Client: An aspartate in one of the target's loops sits among several of my antibody's heavy-chain residues. The target is a bacterial Roadblock/LAMTOR2 domain-containing protein, possibly just one domain of it.

Target: MNIQKLNGCLEGLRKDLGDGLLASSIVSTDDGQVLVATDRSNTAGATLLNEITASIREGLKTYPVELGQYYYIDVAGNMGILAIPFGDYQWAIVVNKKQVKLGLLLNVVLPNIINAFEDAVVS

Starting Fv: VH: QVQLKQSGAELVRPGASVKLSCKASGYTSPDNWINWLKKRPGQGLEWIARINSNNDLTYYNENFKDKATLTAEKSSSNVYMQLSSLTSEDSAVYFCARPFTEIEYNEVYTKWVWGTGTTVTVSS VL: DIVMTQSQKFMSTSGGDRVSITCKTSQNVQNAVAWFQQKPGQSPKLLIYSASNRATGVSDRFTGSGSGTEFIFTISYAQSEDLADYFCHQKYYAPRTFGAGTKLELK

Predicted complex (target, then binder):
């Protein structure tokens, strides 16, 4: 897996969301290391998001169901957080809810970026 | 690089408890997940649990929830696993192990560091 | 729990041959499969992670492939130092689980 392919994922997302993208990073779930980020000075939340994902998976065991390809957190105020876990990595995305409509994000942008992310991880 | 030093062999009686230690040294990462595994002769590895030594978040294999308890001591970089109510089925080699990610020449690699193992023998 | 099945408990080599070990999972684990080598009296060594990526310092004779529910580990030509136990491992679901292992032996 190549860092430039991961950067390509971040660049593609910027193209899709423009100024509506507040932050984006891809992190290791093994040790929380940030592999790529739009702003490396603002990545502390990505480690917390790894913990949230693990907690969601633990909670879902009791139905049982498994977590799918993503989840979205509607944060009070102007932010939304999208998490895309795959293999040993997670893509954390923060959007401005005023600029990014949820329907566009989930139905148009998300399928493409999931495919790009999975391809970057497996290649 | 990162090393994991495990405590020495234990010979214990059935019904007792034992506390195994794993000390990390060297480079650290934003998260420090220490995994514990069990290996019996002629059998595969069994994953017991993992602990993030930075924030004490723990996850257990359901089959080991009543057997194992993980704790961490940040000041000494030690992680502990207590095994309770020991039986002959608990006789095994117990490993601690830590995964971490490295980037070299724009390539992403996973490494695993393993402790040398602690043999626990439960004898009647 | 996710069952990791290695159908071959033993494999034989006369040296220089290609050896392939299959691991099947009871549910889709995407690419979250690793392969470990363990020699007697030693700690396990990571060879392959994320189904197909070689760990640092691992010979290009070792390859991995597959996704979802079927994974293959291959030694392109086996050497005497490759005689060991080989385990598949998944970490997509808790609890993390391992295959029972395949022992590579000399004919």

Consultant: Every structure and effect here is a computer prediction, unconfirmed by experiment. HC and LC mark the antibody's heavy and light chains, each numbered sequentially. That aspartate is target Asp31, not to be confused with HC Asp31.

Client: The first mutant has HC S29A, F100Y and W112V, with LC Y92Q. HC Ser29 in CDR-H1 hydrogen-bonds to target Asp31, and HC Phe100 in CDR-H3 rests against it. HC Trp112 has no consistent contact, and LC Tyr92 in CDR-L3 lies against target Arg57. Is association disrupted?

Consultant: No, it is predicted to improve, making this the working design. HC Ala29 and LC Gln92 keep their packing, HC Tyr100 only grazes the target, and HC Val112 stays clear. HC Tyr27 gains hydrogen bonds to target Asp31 and Gln33, and HC Arg50 pairs with target Glu51. These may explain the gain, but no single change can be credited.

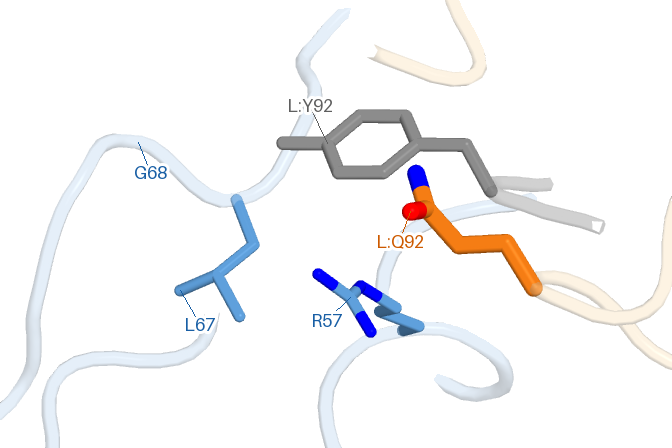
LC Y92Q near target Arg57, with the old side chain gray, the new one orange and target residues blue. The close-ups each come from a single predicted structure, whose polar contacts are dashed; the text follows the consensus of the predictions, so the two can differ.

Client: Next are HC Y27H, D31E, N106L and E107G. HC Tyr27 makes those new bonds, HC Asp31 and Asn106 bond backbone to backbone with target Asp31 and Ile3 respectively, and HC Glu107 touches target Asn2. Which way does affinity move?

Consultant: Sharply downward in the prediction, with no reliable pose. CDR-H1 and CDR-H3 are both disturbed, so the cause is unclear.

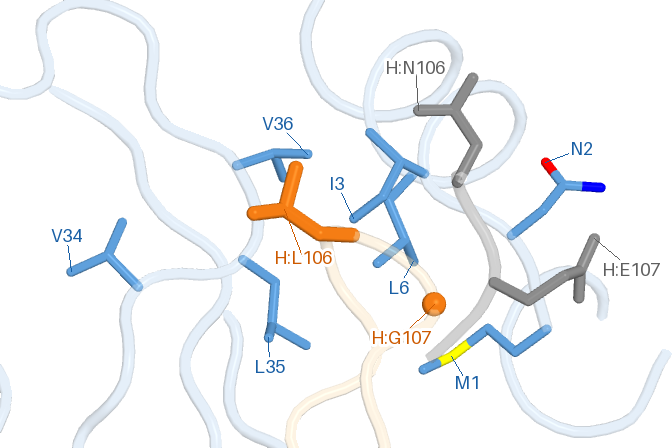
HC N106L and E107G, overlaid on the earlier pose, near target Met1, Asn2 and Ile3.

Client: Consider HC D31N with LC Q92Y. HC Asp31 also touches target Thr47, and LC Gln92 meets target Arg57. Is binding raised, lowered or preserved?

Consultant: Lowered, by the prediction. LC Tyr92 adds a hydrogen bond to target Arg57, but HC Asn31 loses the backbone bond and HC Tyr27 loses its bonds too. A loosened CDR-H1 may outweigh the addition.

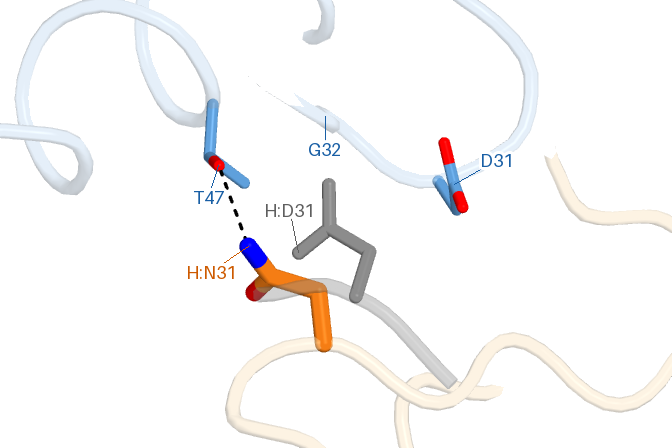
HC D31N beside target Asp31, Gly32 and Thr47.

Client: HC Thr101 hydrogen-bonds to target Ser28 and, through backbone, to Asp31 and Gln33. Framework residue LC Tyr49 brushes target Asp88 and Tyr89. True or false: HC T101R with LC Y49R changes binding very little.

Consultant: False; predicted binding deteriorates badly, and no dependable pose emerges. Arginine might seem suited to this acidic patch, but it may be too long for threonine's place. Either change could be responsible.

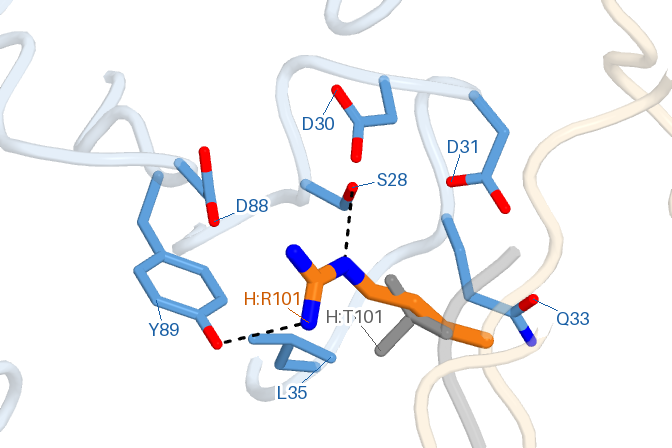
HC T101R among target Ser28, Asp30, Asp31 and Gln33.

Client: Do HC Y27G, Y59A and T101E with LC Q92M reduce affinity? HC Tyr27 and Thr101 bond around target Asp31, HC Tyr59 in CDR-H2 bonds to target Glu51, and LC Gln92 touches target Arg57.

Consultant: Yes, predicted affinity falls steeply and the placement is uncertain. Stripping away hydrogen-bonding tyrosines while putting a glutamate near target aspartates plausibly does cumulative harm.

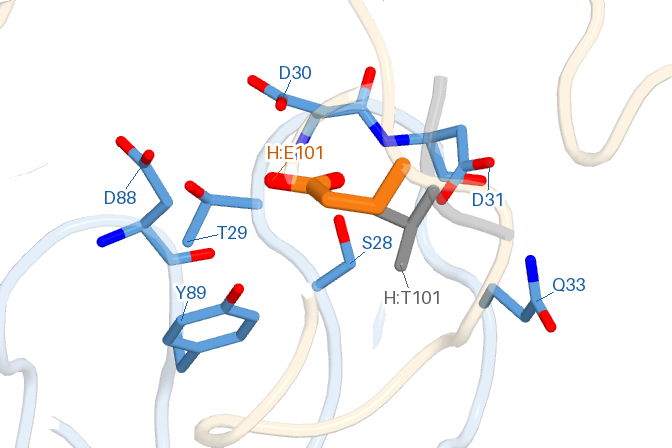
HC T101E, overlaid on the earlier pose, near target Ser28, Asp30 and Asp31.

Client: What about HC D31N alone, where the aspartate contacts target Asp31 and Thr47? Does that mutant hold on more tightly?

Consultant: Seemingly not; its modelled grip loosens. The backbone bond survives, but the Thr47 contact goes, and HC Pro30 leaves target Gln33. Removing a negative charge near an acidic surface does not help, so the aspartate may help position the loop.

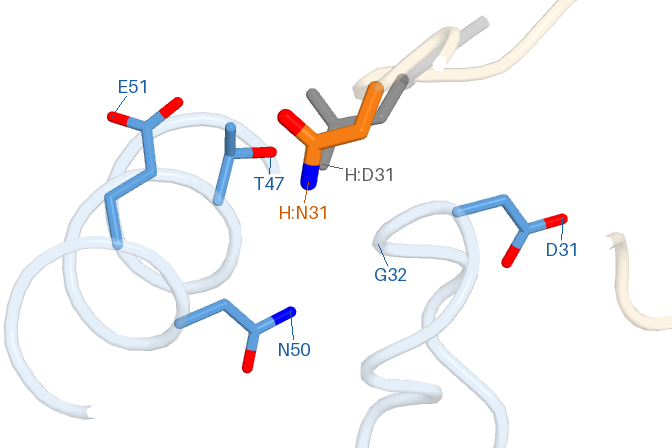
HC D31N with target Asp31, Thr47 and Glu51.

Client: Now HC T110I with LC Q92Y. HC Thr110 in CDR-H3 skims target Asp30, Asp88 and Tyr89, while LC Gln92 lies against target Arg57. Does this disrupt association?

Consultant: No, predicted association is promoted, and this becomes the working design. HC Ile110 settles against target Asp88, LC Tyr92 bonds to target Arg57, and HC Thr101 adds contacts with target Asp31 and Gln33. The larger isoleucine may fill a gap, though its contribution is not isolated.

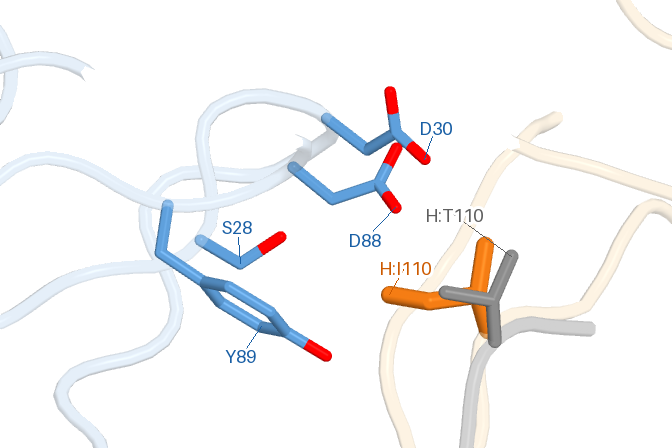
HC T110I near target Asp30, Asp88 and Tyr89.

Client: HC Tyr27 bonds to target Asp31 and Gln33, and HC Ala29 touches target Asp31. Where does affinity go with HC Y27W and A29G?

Consultant: Far downward, as computed. Neither new residue keeps a stable contact. Tryptophan lacks tyrosine's hydroxyl and glycine lacks alanine's methyl, which probably weakens the hold on this target loop.

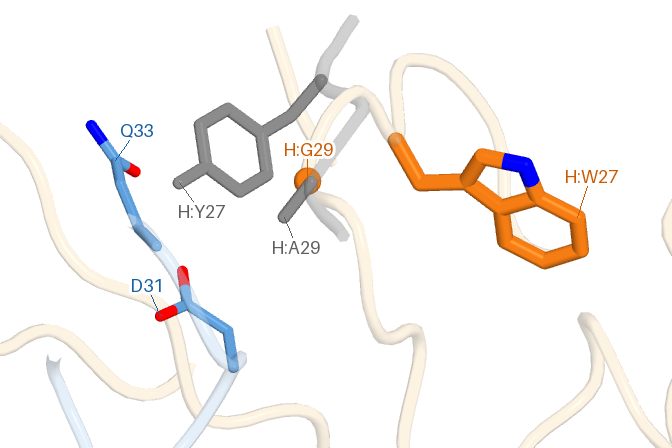
HC Y27W and A29G beside target Asp31 and Gln33.

Client: Consider HC D31T, L57H and E107Y with LC Y93E. HC Asp31 has its backbone bond, HC Leu57 grazes target Glu51, HC Glu107 bonds to target Met1 and Asn2, and LC Tyr93 covers target Arg57 and Lys61. Do they raise, lower or preserve binding?

Consultant: They are predicted to lower it. HC Thr31 keeps the backbone bond and HC His57 bonds to target Glu51. However, HC Tyr107 offers only packing, and LC Glu93 loses target Arg57 without forming a salt bridge. Those losses may dominate.

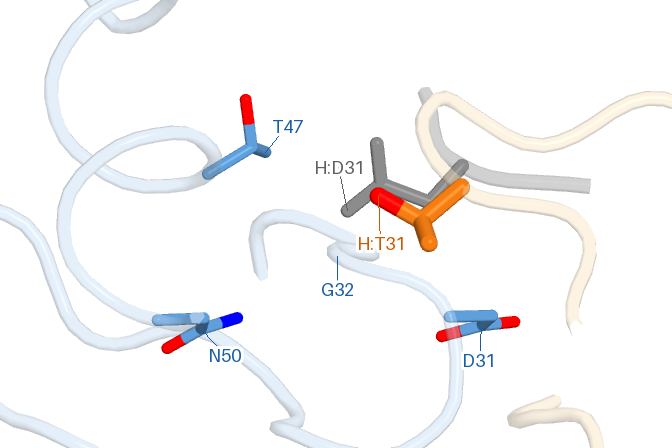
HC D31T near target Asp31, Gly32 and Thr47.

Client: HC Ala29 rests on target Asp31, and HC Pro99 in CDR-H3 on target Asp30. True or false: HC A29S with P99A makes little difference.

Consultant: True, in the prediction, so the working design stays. HC Ala99 keeps the packing. HC Ser29 bonds to target Asp31 while HC Tyr27 stops doing so, perhaps an even trade.

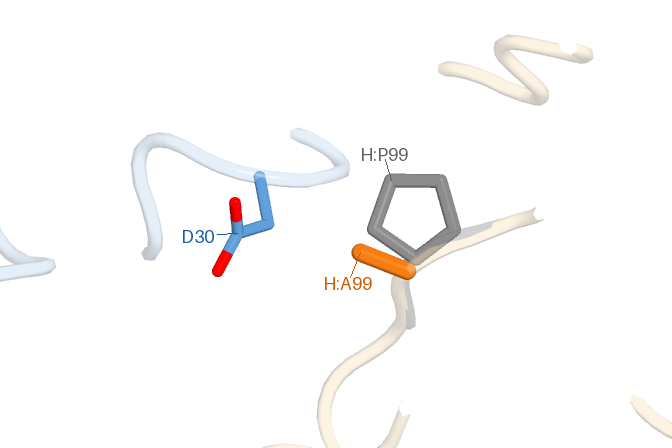
HC P99A beside target Asp30.

Client: Do HC D31S, Y59V, T101I and N106Y reduce affinity? In order, the old residues bond to target Asp31, Glu51, Ser28 with Asp31, and Ile3.

Consultant: Yes, greatly in the prediction, leaving no trustworthy pose. Valine and isoleucine cannot replace hydroxyl hydrogen bonds, a likely cost, although the blame cannot be apportioned.

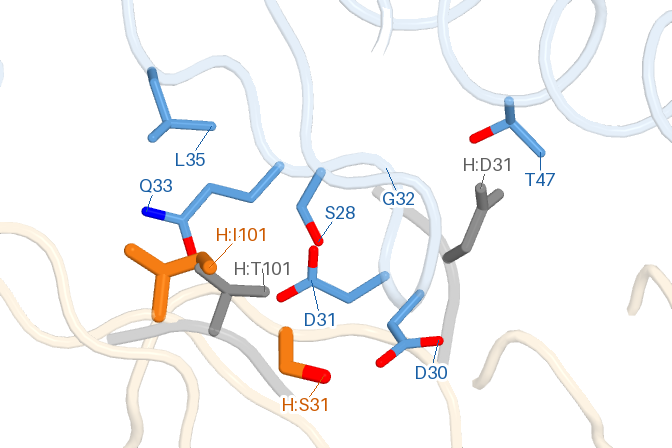
HC T101I and D31S near target Ser28, Asp31, Gln33 and Thr47.

Client: HC Leu57 just reaches target Glu51, and LC Ser50 in CDR-L2 hydrogen-bonds to target Asp88. Does a mutant with HC L57I and LC S50L hold on more tightly?

Consultant: Seemingly not; its predicted grip is much looser. HC Ile57 loses contact, while LC Leu50 presses on target Gly87 and Asp88. Covering a carboxylate with a greasy side chain while removing its bonding partner is a plausible penalty.

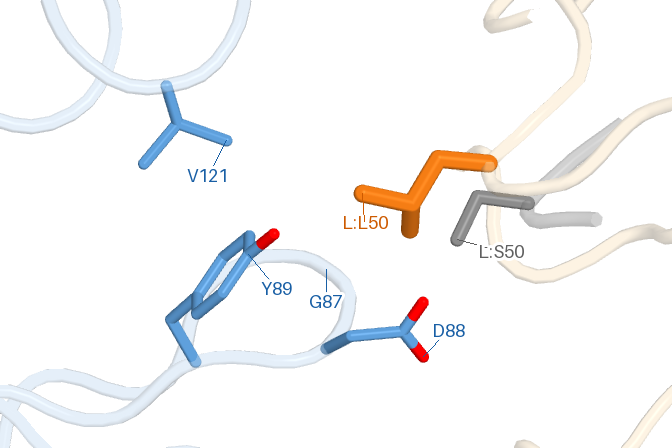
LC S50L against target Gly87 and Asp88.

Client: Does combining HC A29S with D31N disrupt association? Both old residues touch target Asp31, HC Asp31 with a backbone bond.

Consultant: Yes, severely, as modelled. HC Asn31 bonds to the backbone of target Asp31, but HC Ser29 loses contact, HC Tyr27 loses its bonds, and HC Pro30 leaves target Gly32. Serine was tolerated alongside HC Asp31, so these CDR-H1 positions may depend on one another.

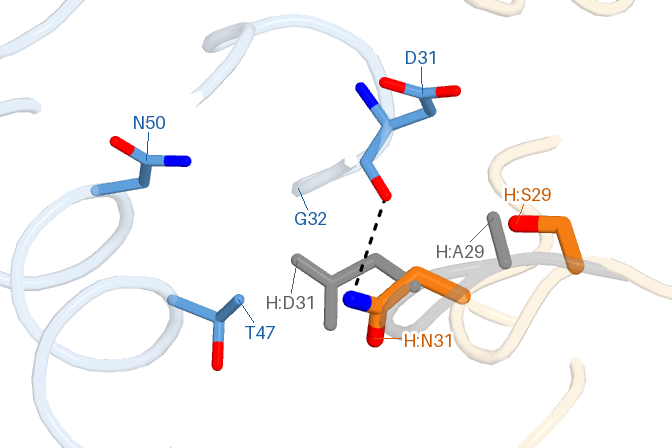
HC D31N and A29S near target Asp31, Gly32 and Thr47.

Client: LC Pro95 in CDR-L3 makes no lasting contact with the target. Which way does affinity move with LC P95R?

Consultant: Upward in the prediction, and this is now the working design. LC Arg95 forms a salt bridge and a backbone hydrogen bond with target Glu58, which LC Tyr93 now touches too. Arginine brings a complementary charge and the backbone NH that proline lacks. That apparently outweighs the nearby positive charge of target Lys61 and the loss of LC Tyr92's bond to target Arg57.

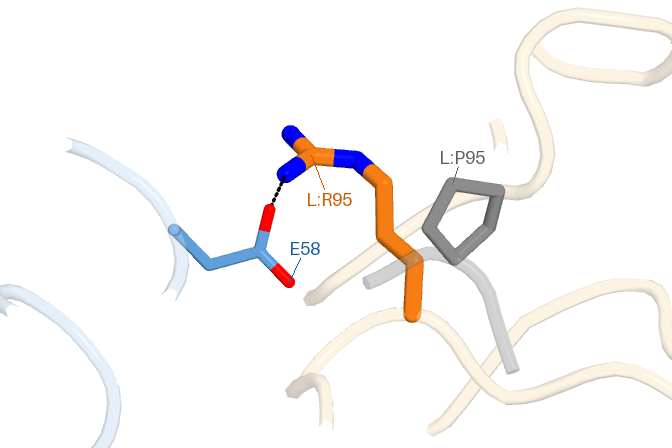
LC P95R beside target Glu58.

Client: Consider HC D31E, E107D and I110L with LC K91L. HC Asp31 bonds to target Asp31, HC Glu107 to target Met1 and Asn2, and HC Ile110 touches target Asp88. LC Lys91 forms salt bridges with target Asp30 and Asp88. Is binding raised, lowered or preserved?

Consultant: Predicted binding is lowered drastically, with no convincing pose. Losing the lysine between those aspartates is the most drastic change chemically, but the others may contribute.

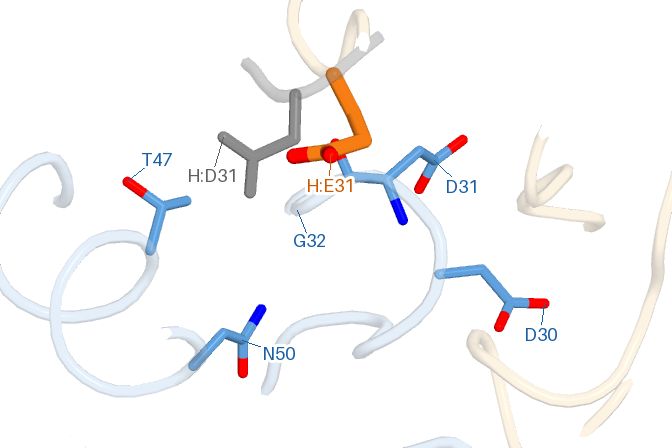
HC D31E, overlaid on the earlier pose, near target Asp30, Asp31 and Thr47.

Client: LC Tyr93 lies across target Arg57, Glu58 and Lys61. True or false: LC Y93F changes binding very little.

Consultant: True, as computed. Phenylalanine keeps the same contacts, suggesting that the ring does the work and the hydroxyl is dispensable. The working design keeps tyrosine.

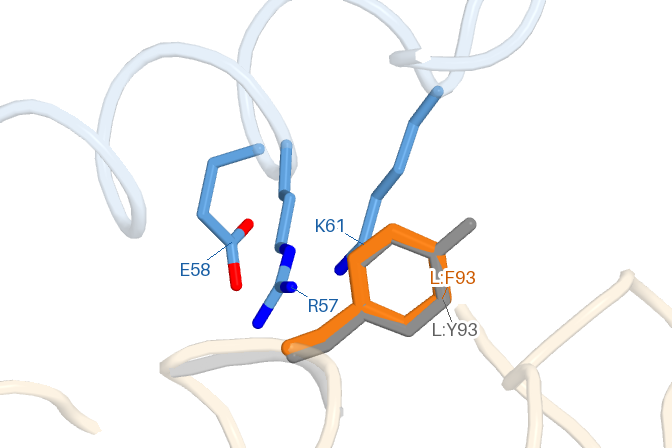
LC Y93F against target Arg57, Glu58 and Lys61.

Client: Which design is best overall?

Consultant: The one carrying HC S29A, F100Y, T110I and W112V with LC P95R, and with LC Tyr92 restored. Its interface is confidently modelled, and it is predicted to bind far better than the start.

Final Fv: VH: QVQLKQSGAELVRPGASVKLSCKASGYTAPDNWINWLKKRPGQGLEWIARINSNNDLTYYNENFKDKATLTAEKSSSNVYMQLSSLTSEDSAVYFCARPYTEIEYNEVYIKVVWGTGTTVTVSS VL: DIVMTQSQKFMSTSGGDRVSITCKTSQNVQNAVAWFQQKPGQSPKLLIYSASNRATGVSDRFTGSGSGTEFIFTISYAQSEDLADYFCHQKYYARRTFGAGTKLELK

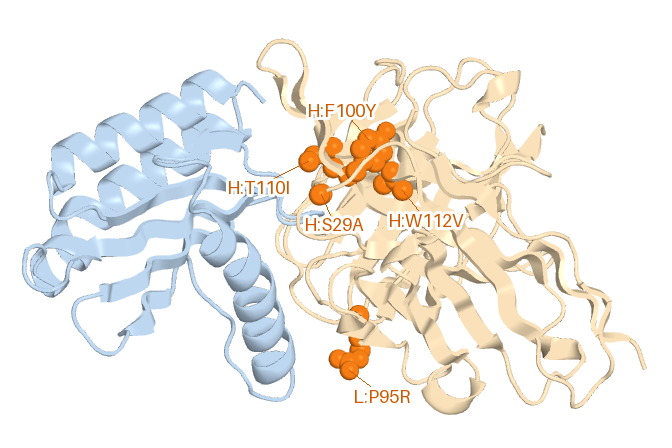
The final complex, with the target pale blue, the binder pale orange and side chains that differ from the start as orange spheres.

Client: So what does this target want from a binder?

Consultant: The predictions favor hydroxyl groups around target Ser28, Asp31 and Gln33, supplied by HC Tyr27 and Thr101, with a small residue at HC position 29 and aspartate at HC position 31. They favor positive partners for acidic residues: LC Arg95 for target Glu58 and, less directly shown, LC Lys91 for target Asp30 and Asp88. Target Asp88 also takes a hydrogen bond from LC Ser50 and packing from HC Ile110, while target Glu51 bonds to HC Tyr59. An aromatic ring at LC position 93 suits the helix bearing target Arg57 and Lys61.

HC Ile103 and Val108 provide nonpolar packing on target Ile3 and Leu35, though neither is varied. HC Asn106, Glu107 and Val108 hydrogen-bond along the target's N-terminus.

The predictions argue against replacing HC Asp31, even with asparagine. With less certainty, because those changes come in groups, they also disfavor replacing HC Tyr27 or Thr101, or putting leucine where serine or lysine serves a target carboxylate.